# Mutating a nanobody against HicA

The nanobody covers a surface of HicA, from Thermodesulfobacteriota, made of helices, a little strand and the loops at both ends of the chain. This surface mixes nonpolar side chains, exposed backbone and charged residues.

Target sequence: MLALNSRQRKTLERIYAEPTRSDVTWPEVRALLEACGASVKEGRGSRVRIGLGAFMLNMHTPHPQKEMKKYMVELAREFLAKIGVGPERE

Starting nanobody, numbered sequentially rather than by an antibody scheme: EVQLLESGGGEVQPGGSLRLSCAASGFTISTSYVSWYRQAPGKQREWVSTISPRGSTYYAESVKGRFTISRDNAKNTLYLQMSSLRAEDTAVYYCAKVTNIDLGGRIITNFYWGQGTLVTVKP

Predicted complex (target, then binder):
Amino acid sequence: MLALNSRQRKTLERIYAEPTRSDVTWPEVRALLEACGASVKEGRGSRVRIGLGAFMLNMHTPHPQKEMKKYMVELAREFLAKIGVGPERE
Amino acid sequence: EVQLLESGGGEVQPGGSLRLSCAASGFTISTSYVSWYRQAPGKQREWVSTISPRGSTYYAESVKGRFTISRDNAKNTLYLQMSSLRAEDTAVYYCAKVTNIDLGGRIITNFYWGQGTLVTVKP
Repeated sequence: MLALNSRQRKTLERIYAEPTRSDVTWPEVRALLEACGASVKEGRGSRVRIGLGAFMLNMHTPHPQKEMKKYMVELAREFLAKIGVGPERE
Repeated sequence: EVQLLESGGGEVQPGGSLRLSCAASGFTISTSYVSWYRQAPGKQREWVSTISPRGSTYYAESVKGRFTISRDNAKNTLYLQMSSLRAEDTAVYYCAKVTNIDLGGRIITNFYWGQGTLVTVKP
């Protein structure tokens, strides 16, 4: 069973919120993904590669501000759904 | 022991429909995140859809509006209703359960897969 702290669980809830929020930040999403065991590798510019096993997500992150655009949050939500991580307890 | 068994695949004409089933044992579908994936020949396995414990559903963009994930909790069975099928939907379809295990600060993610069921959409 994946053990997330309360801050991470709150971030997870915000990533899944509908309508998609505009105040989710890249640092908090990165921290959540790493807590789930994903690798996060920064490339050139604002590019990042997120990986867990055979699952990969390439996207751009916000610069210079921290807040992610809504489509970025939706990409993160999709990746989390792929790996079976969501806000609802199992 | 977690086991998943897919069925319901077959040949269908473009625009047709199929319903896939996944019988689960060793865990309870209604309290789990469970998913459908597919793998076309020569391609990597790709995510299709997930249903949450409370019944929230999520879909890959390529299938939104055409596929519906659902479950029957009494039968411990996951479904994928596919409609408006296209040639690019041809694939082996798998249901999946993901387990995340914390081994004292190291997280190990395991996927349990079924054997798959073949869906062929004729050209």

All structures and effects here are computed, with designs scored at their predicted interface, and nothing is measured.

Initially, the binder's CDR1 and CDR2 loops meet HicA's C-terminal tail around E88. Its framework rests against target F55, E78 and K82, while CDR3 reaches target L2, C36, L52 and I83. Each trial mutates the parent, the best binder so far.

## Trial 1: S32N+S52V+R54W

What do an amide in CDR1 and two hydrophobic residues in CDR2 do?

Result: They are predicted to be strongly deleterious. Binder S52 and the R54 backbone hydrogen-bond to target E88 in the parent. The variant has no reliable pose, perhaps partly because valine lacks serine's hydroxyl.

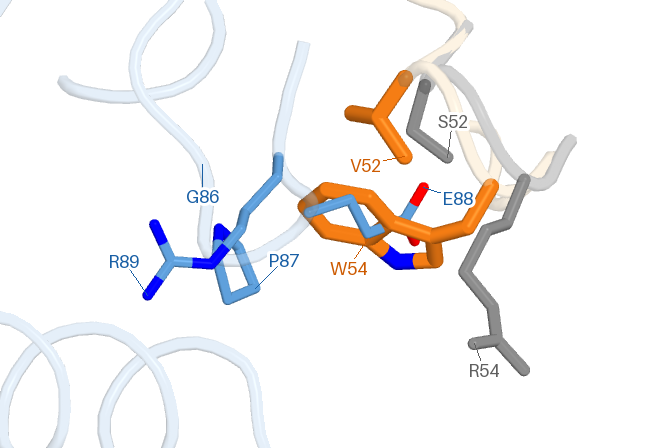
R54W and S52V are overlaid on the parent's pose near target P87 and E88, with old side chains gray, new ones orange and target residues blue. Each close-up shows one of several predicted models, with close polar atoms joined by dashes; the discussion ignores those that don't recur across predictions.

## Trial 2: Y33V+R54K

How does a smaller CDR1 residue fare alongside a conservative CDR2 swap?

Result: The pair is far inferior by the score. Binder Y33 lies along target G84, G86, E88 and E90, a stretch valine probably cannot span. No dependable complex emerges.

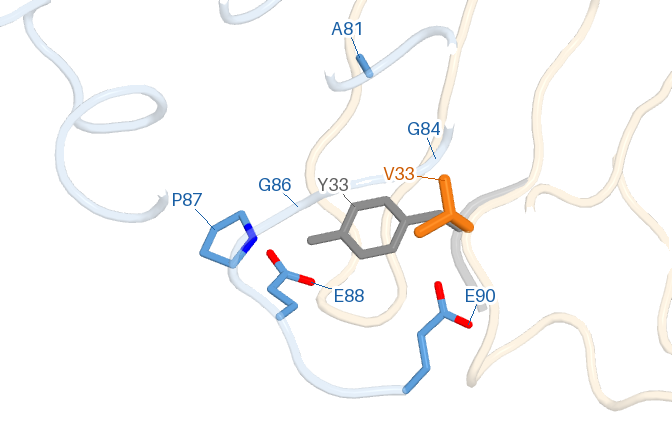
Y33V is overlaid on the parent's pose beside target G84, G86 and E88.

## Trial 3: T31N+S52N+P53N

What happens with three asparagines facing the tail?

Result: The set is computed to be highly unfavorable. In the parent, T31 grazes target E90, while S52 and P53 hold target E88. The variant's placement is uncertain; losing the rigid proline may loosen CDR2.

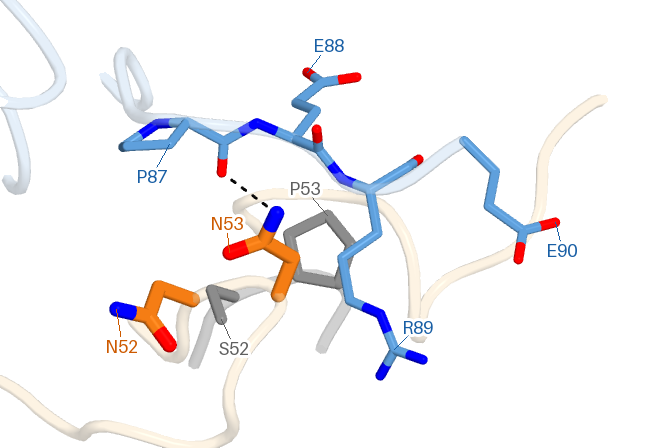
P53N and S52N appear with target E88 and R89.

## Trial 4: T31R+V98D

What is the effect of new charges in CDR1 and CDR3?

Result: They are predicted to be very deleterious, leaving no trustworthy pose. Binder V98 sits against target I83 and G84, where burying a carboxylate would plausibly be costly.

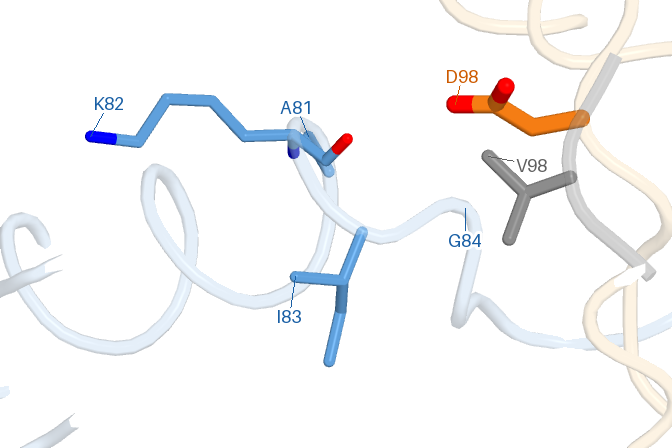
V98D is shown beside target I83 and G84.

## Trial 5: T31V+S52K+R54H

How do valine in CDR1 and lysine and histidine in CDR2 compare?

Result: By the score, they are much inferior. Lysine could in principle pair with target E88, but no convincing complex forms. It may be too long to replace serine's hydrogen bond.

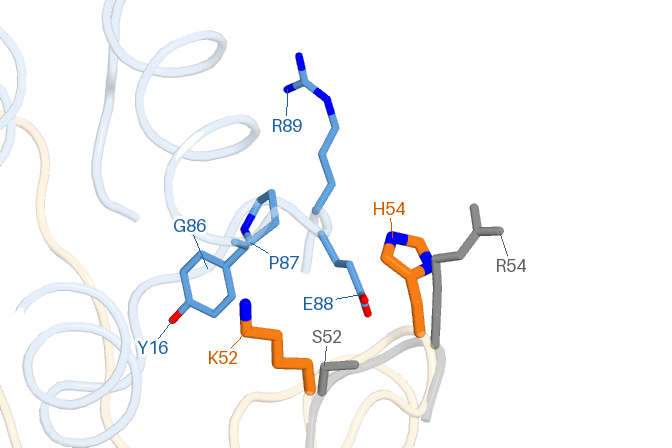
R54H and S52K are overlaid on the parent's pose near target Y16 and E88.

## Trial 6: S52T+V98I+D102G

What follows from slightly enlarging two side chains and removing a CDR3 charge?

Result: The combination is computed to be favorable and becomes the parent. The pose shifts: binder T52 gives up serine's bond to target E88, I98 rests on target G84, and G102 loses aspartate's faint contact with target M1 and A3. Binder R54 and Y58 gain packing on target P87 and R77, respectively. No single mutation can be credited.

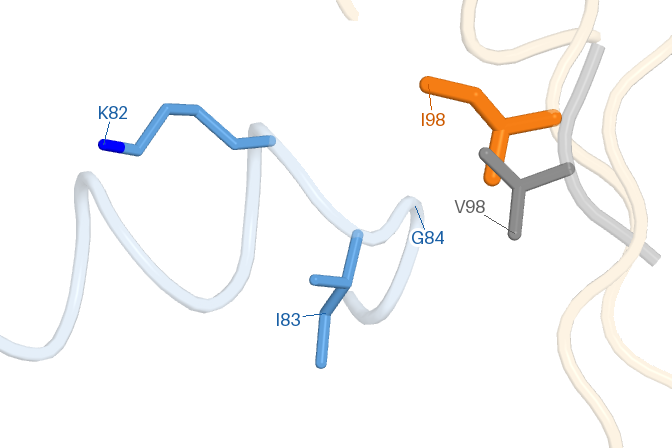
V98I appears with target K82, I83 and G84.

## Trial 7: G102D+L103G

What if CDR3 regains its aspartate and the glycine moves along?

Result: This variant is inferior by the score. Neither position steadily touches HicA before or after, so the effect seems indirect. Binder R54 and Y58 lose packing on target P87 and E78.

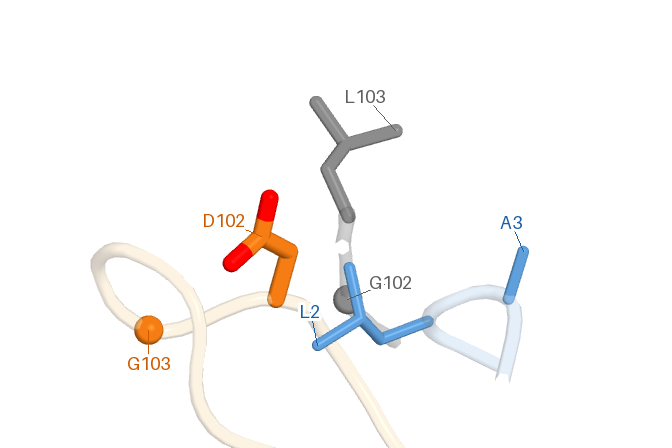
G102D and L103G are shown near target L2 and A3.

## Trial 8: Y58E+G105S+R106G

How does making CDR2 and CDR3 more negative play out?

Result: The change is predicted to be severely deleterious, with no reliable pose. The ring of binder Y58 covers target R77, E78 and A81; glutamate offers less surface and may be repelled by that E78.

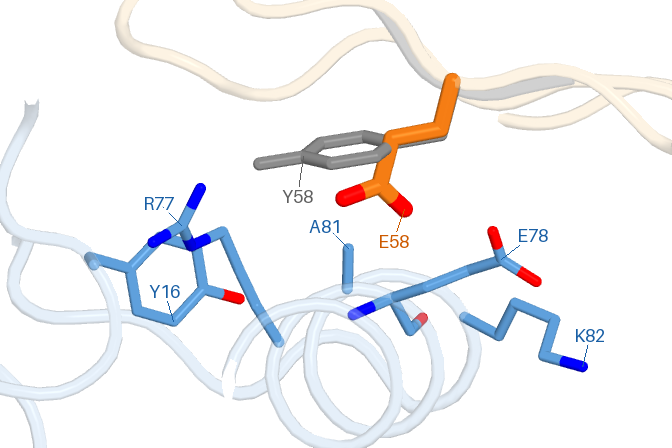
Y58E is overlaid on the parent's pose against target R77, E78 and A81.

## Trial 9: R54D+Y58W+I98T

What do a charge reversal, a larger ring and a polar CDR3 residue do?

Result: Together they are computed to be very unfavorable. All three replace residues that pack against HicA, and the binder cannot be placed with confidence. Aspartate near the acidic tail is one possible cause.

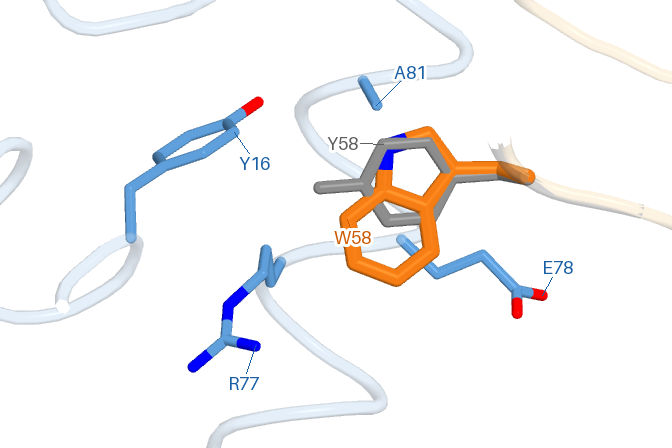
Y58W is overlaid on the parent's pose near target Y16, R77 and E78.

## Trial 10: Y33K+I98V+I107R

How do two positive charges fare with valine restored at 98?

Result: The design is far inferior by the score, and its pose is unresolved. In the parent, Y33 hydrogen-bonds to the tail and I107 lies against target L4 and C36. Long, charged side chains probably serve neither role.

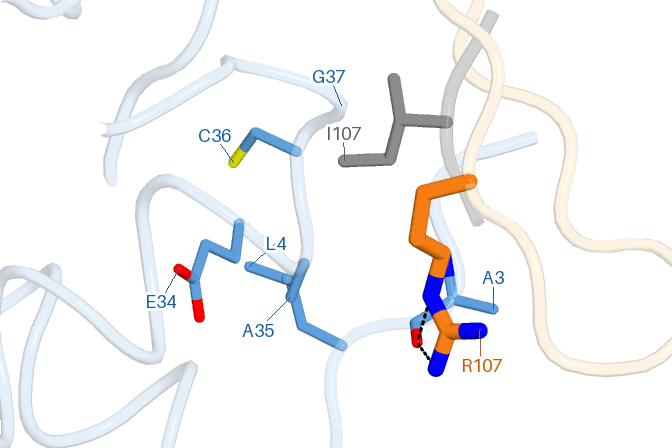
I107R appears with target L4, A35 and C36.

## Trial 11: G102P+L103S

What comes of a stiffer CDR3 with serine replacing leucine?

Result: This is predicted to be deleterious. Binder P102 gains contact with target L2, while position 103 stays free. However, binder N100 loses its hydrogen bond to the target I83 backbone and CDR2 loses some packing, which may outweigh the gains.

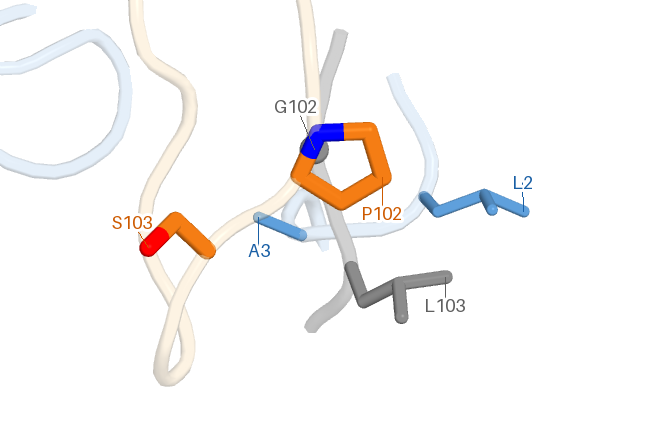
G102P and L103S are shown beside target L2 and A3.

## Trial 12: R54L+I107R

What if an arginine leaves CDR2 and another enters CDR3?

Result: The exchange is computed to be strongly unfavorable, with no dependable pose. It may disturb both the binder's contact with target P87 and its nonpolar fit against target L4 and C36.

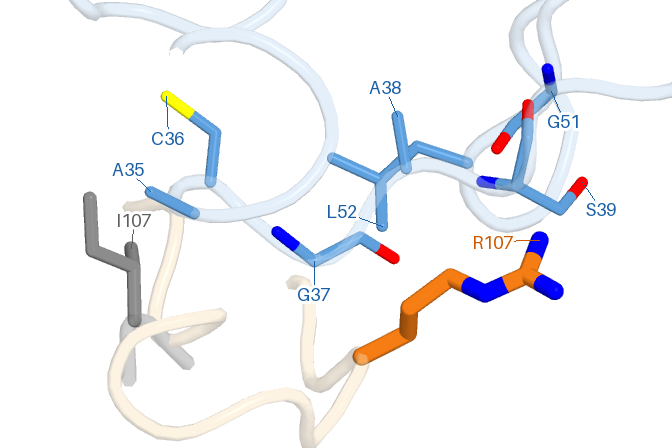
I107R is overlaid on the parent's pose near target A35, C36 and L52.

## Trial 13: R54F+I107M

How do nonpolar replacements behave at the same positions?

Result: They too are much inferior by the score. No credible pose is available to show why. Neither new residue is charged, so side-chain shape or the loss of arginine may matter.

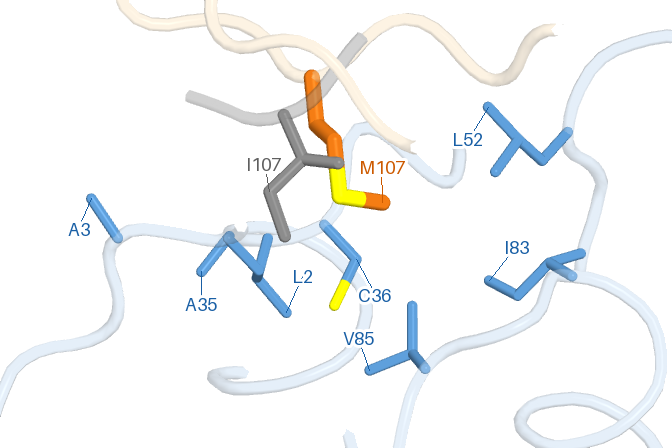
I107M appears among target L2, C36 and L52.

## Trial 14: I98V+G102D

What happens when CDR3 returns to its starting sequence while T52 stays?

Result: The reversion is predicted to be highly deleterious, and the pose becomes uncertain. S52T alone therefore does not reproduce trial 6. Since D102 retains a pose in trial 7, the packing of binder I98 on target G84 may be the greater loss.

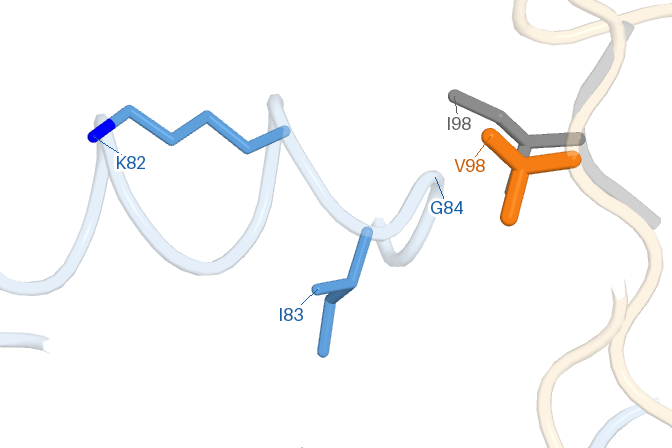
I98V is shown beside target I83 and G84.

## Trial 15: L103I+T109I

What do two more isoleucines in CDR3 do?

Result: They are predicted to be strongly beneficial, and this design becomes the parent. Binder position 103, previously free, now meets target L2. Where T109 only brushed target L52 and I83, I109 nestles against target C36, I83 and V85, plausibly filling a nonpolar hollow. The backbones of binder G102 and G105 also gain hydrogen bonds to target A3 and Q8. Either mutation could contribute.

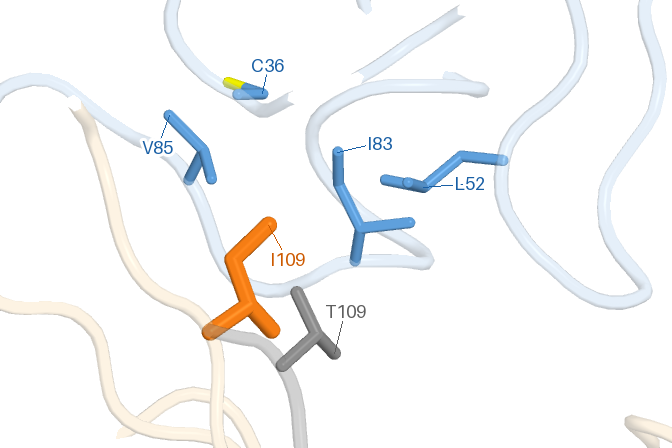
T109I appears among target C36, L52, I83 and V85.

## Trial 16: Y58H+I101W+I109V

What follows from shrinking two contact residues and enlarging another?

Result: The set is computed to be unfavorable. Binder H58 keeps target A81 but loses E78, W101 meets target L2 as isoleucine did, and V109 only skims target I83 and V85. Reduced packing is the likely cost.

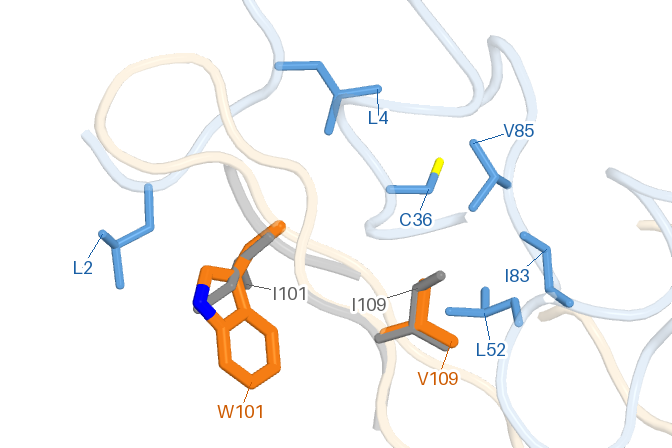
I109V and I101W are shown with target L2, C36, I83 and V85.

## Trial 17: T50F+G102Y

How do aromatic rings fare in place of small CDR2 and CDR3 residues?

Result: By the score, they are far inferior. Binder F50 reaches target Y16 and A81, and Y102 lies on target L2 and A3. But the pose shifts, with position 102 losing its backbone bond to target A3 and binder Y33 its bond to target E88. The added bulk may displace the loops.

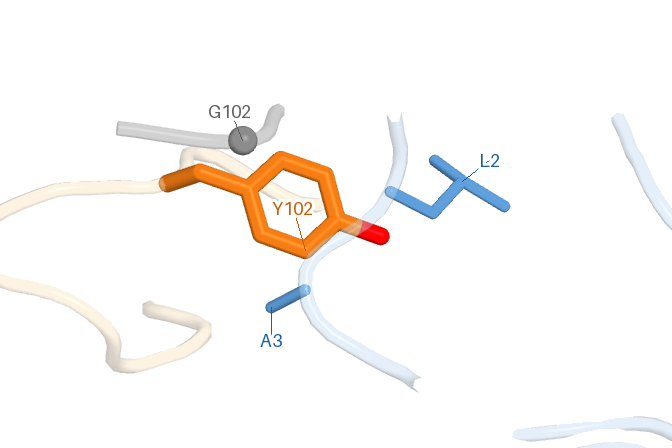
G102Y appears near target L2 and A3, with the parent overlaid on the new pose.

## Trial 18: I101T+G105L

What if one CDR3 residue turns polar and a glycine gains a side chain?

Result: The pair is predicted to be very deleterious. Binder T101 hardly reaches target L2, which isoleucine packed against, and L105 lacks glycine's backbone bond to target Q8. The bond from binder G102 to target A3 also disappears, suggesting an unseated loop.

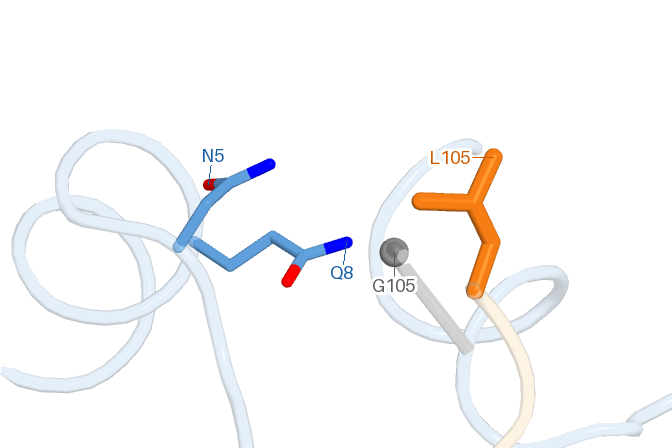
G105L is shown beside target N5 and Q8.

## The final design

The best design comes from trial 15 and carries S52T+V98I+D102G+L103I+T109I. It is far superior to the start by the score, and its interface is predicted with confidence.

Final sequence: EVQLLESGGGEVQPGGSLRLSCAASGFTISTSYVSWYRQAPGKQREWVSTITPRGSTYYAESVKGRFTISRDNAKNTLYLQMSSLRAEDTAVYYCAKITNIGIGGRIIINFYWGQGTLVTVKP

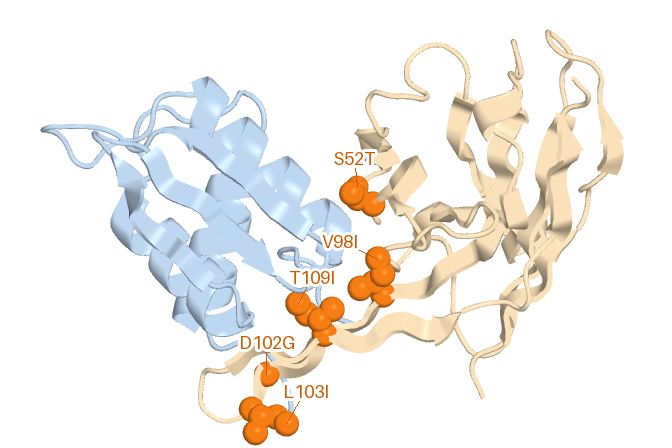
The final complex shows HicA in pale blue and the binder in pale orange, with side chains that differ from the start as orange spheres.

## What HicA wants from a binder

The predictions favor a CDR3 rich in branched nonpolar side chains: I98 on target I83 and G84, I101 and I103 on target L2, and I107 and I109 around target C36. They also favor glycine at binder 102 and 105, where the backbone bonds to target A3 and Q8.

Aromatic residues carry much of the remaining modelled interface: binder Y33 along the tail, Y37 and F111 on target F55, W47 on target K82, and Y58 on target E78 and A81. Target E88 is held by a hydrogen bond from binder Y33, packing from P53 and a salt bridge from R54.

The predictions argue against charges at binder 33, 58, 98 and 107, bulk at 50, 102 and 105, smaller residues at 98, 101 and 109, and replacing R54. Because these mutations come in combinations, each warning about a single position is an inference.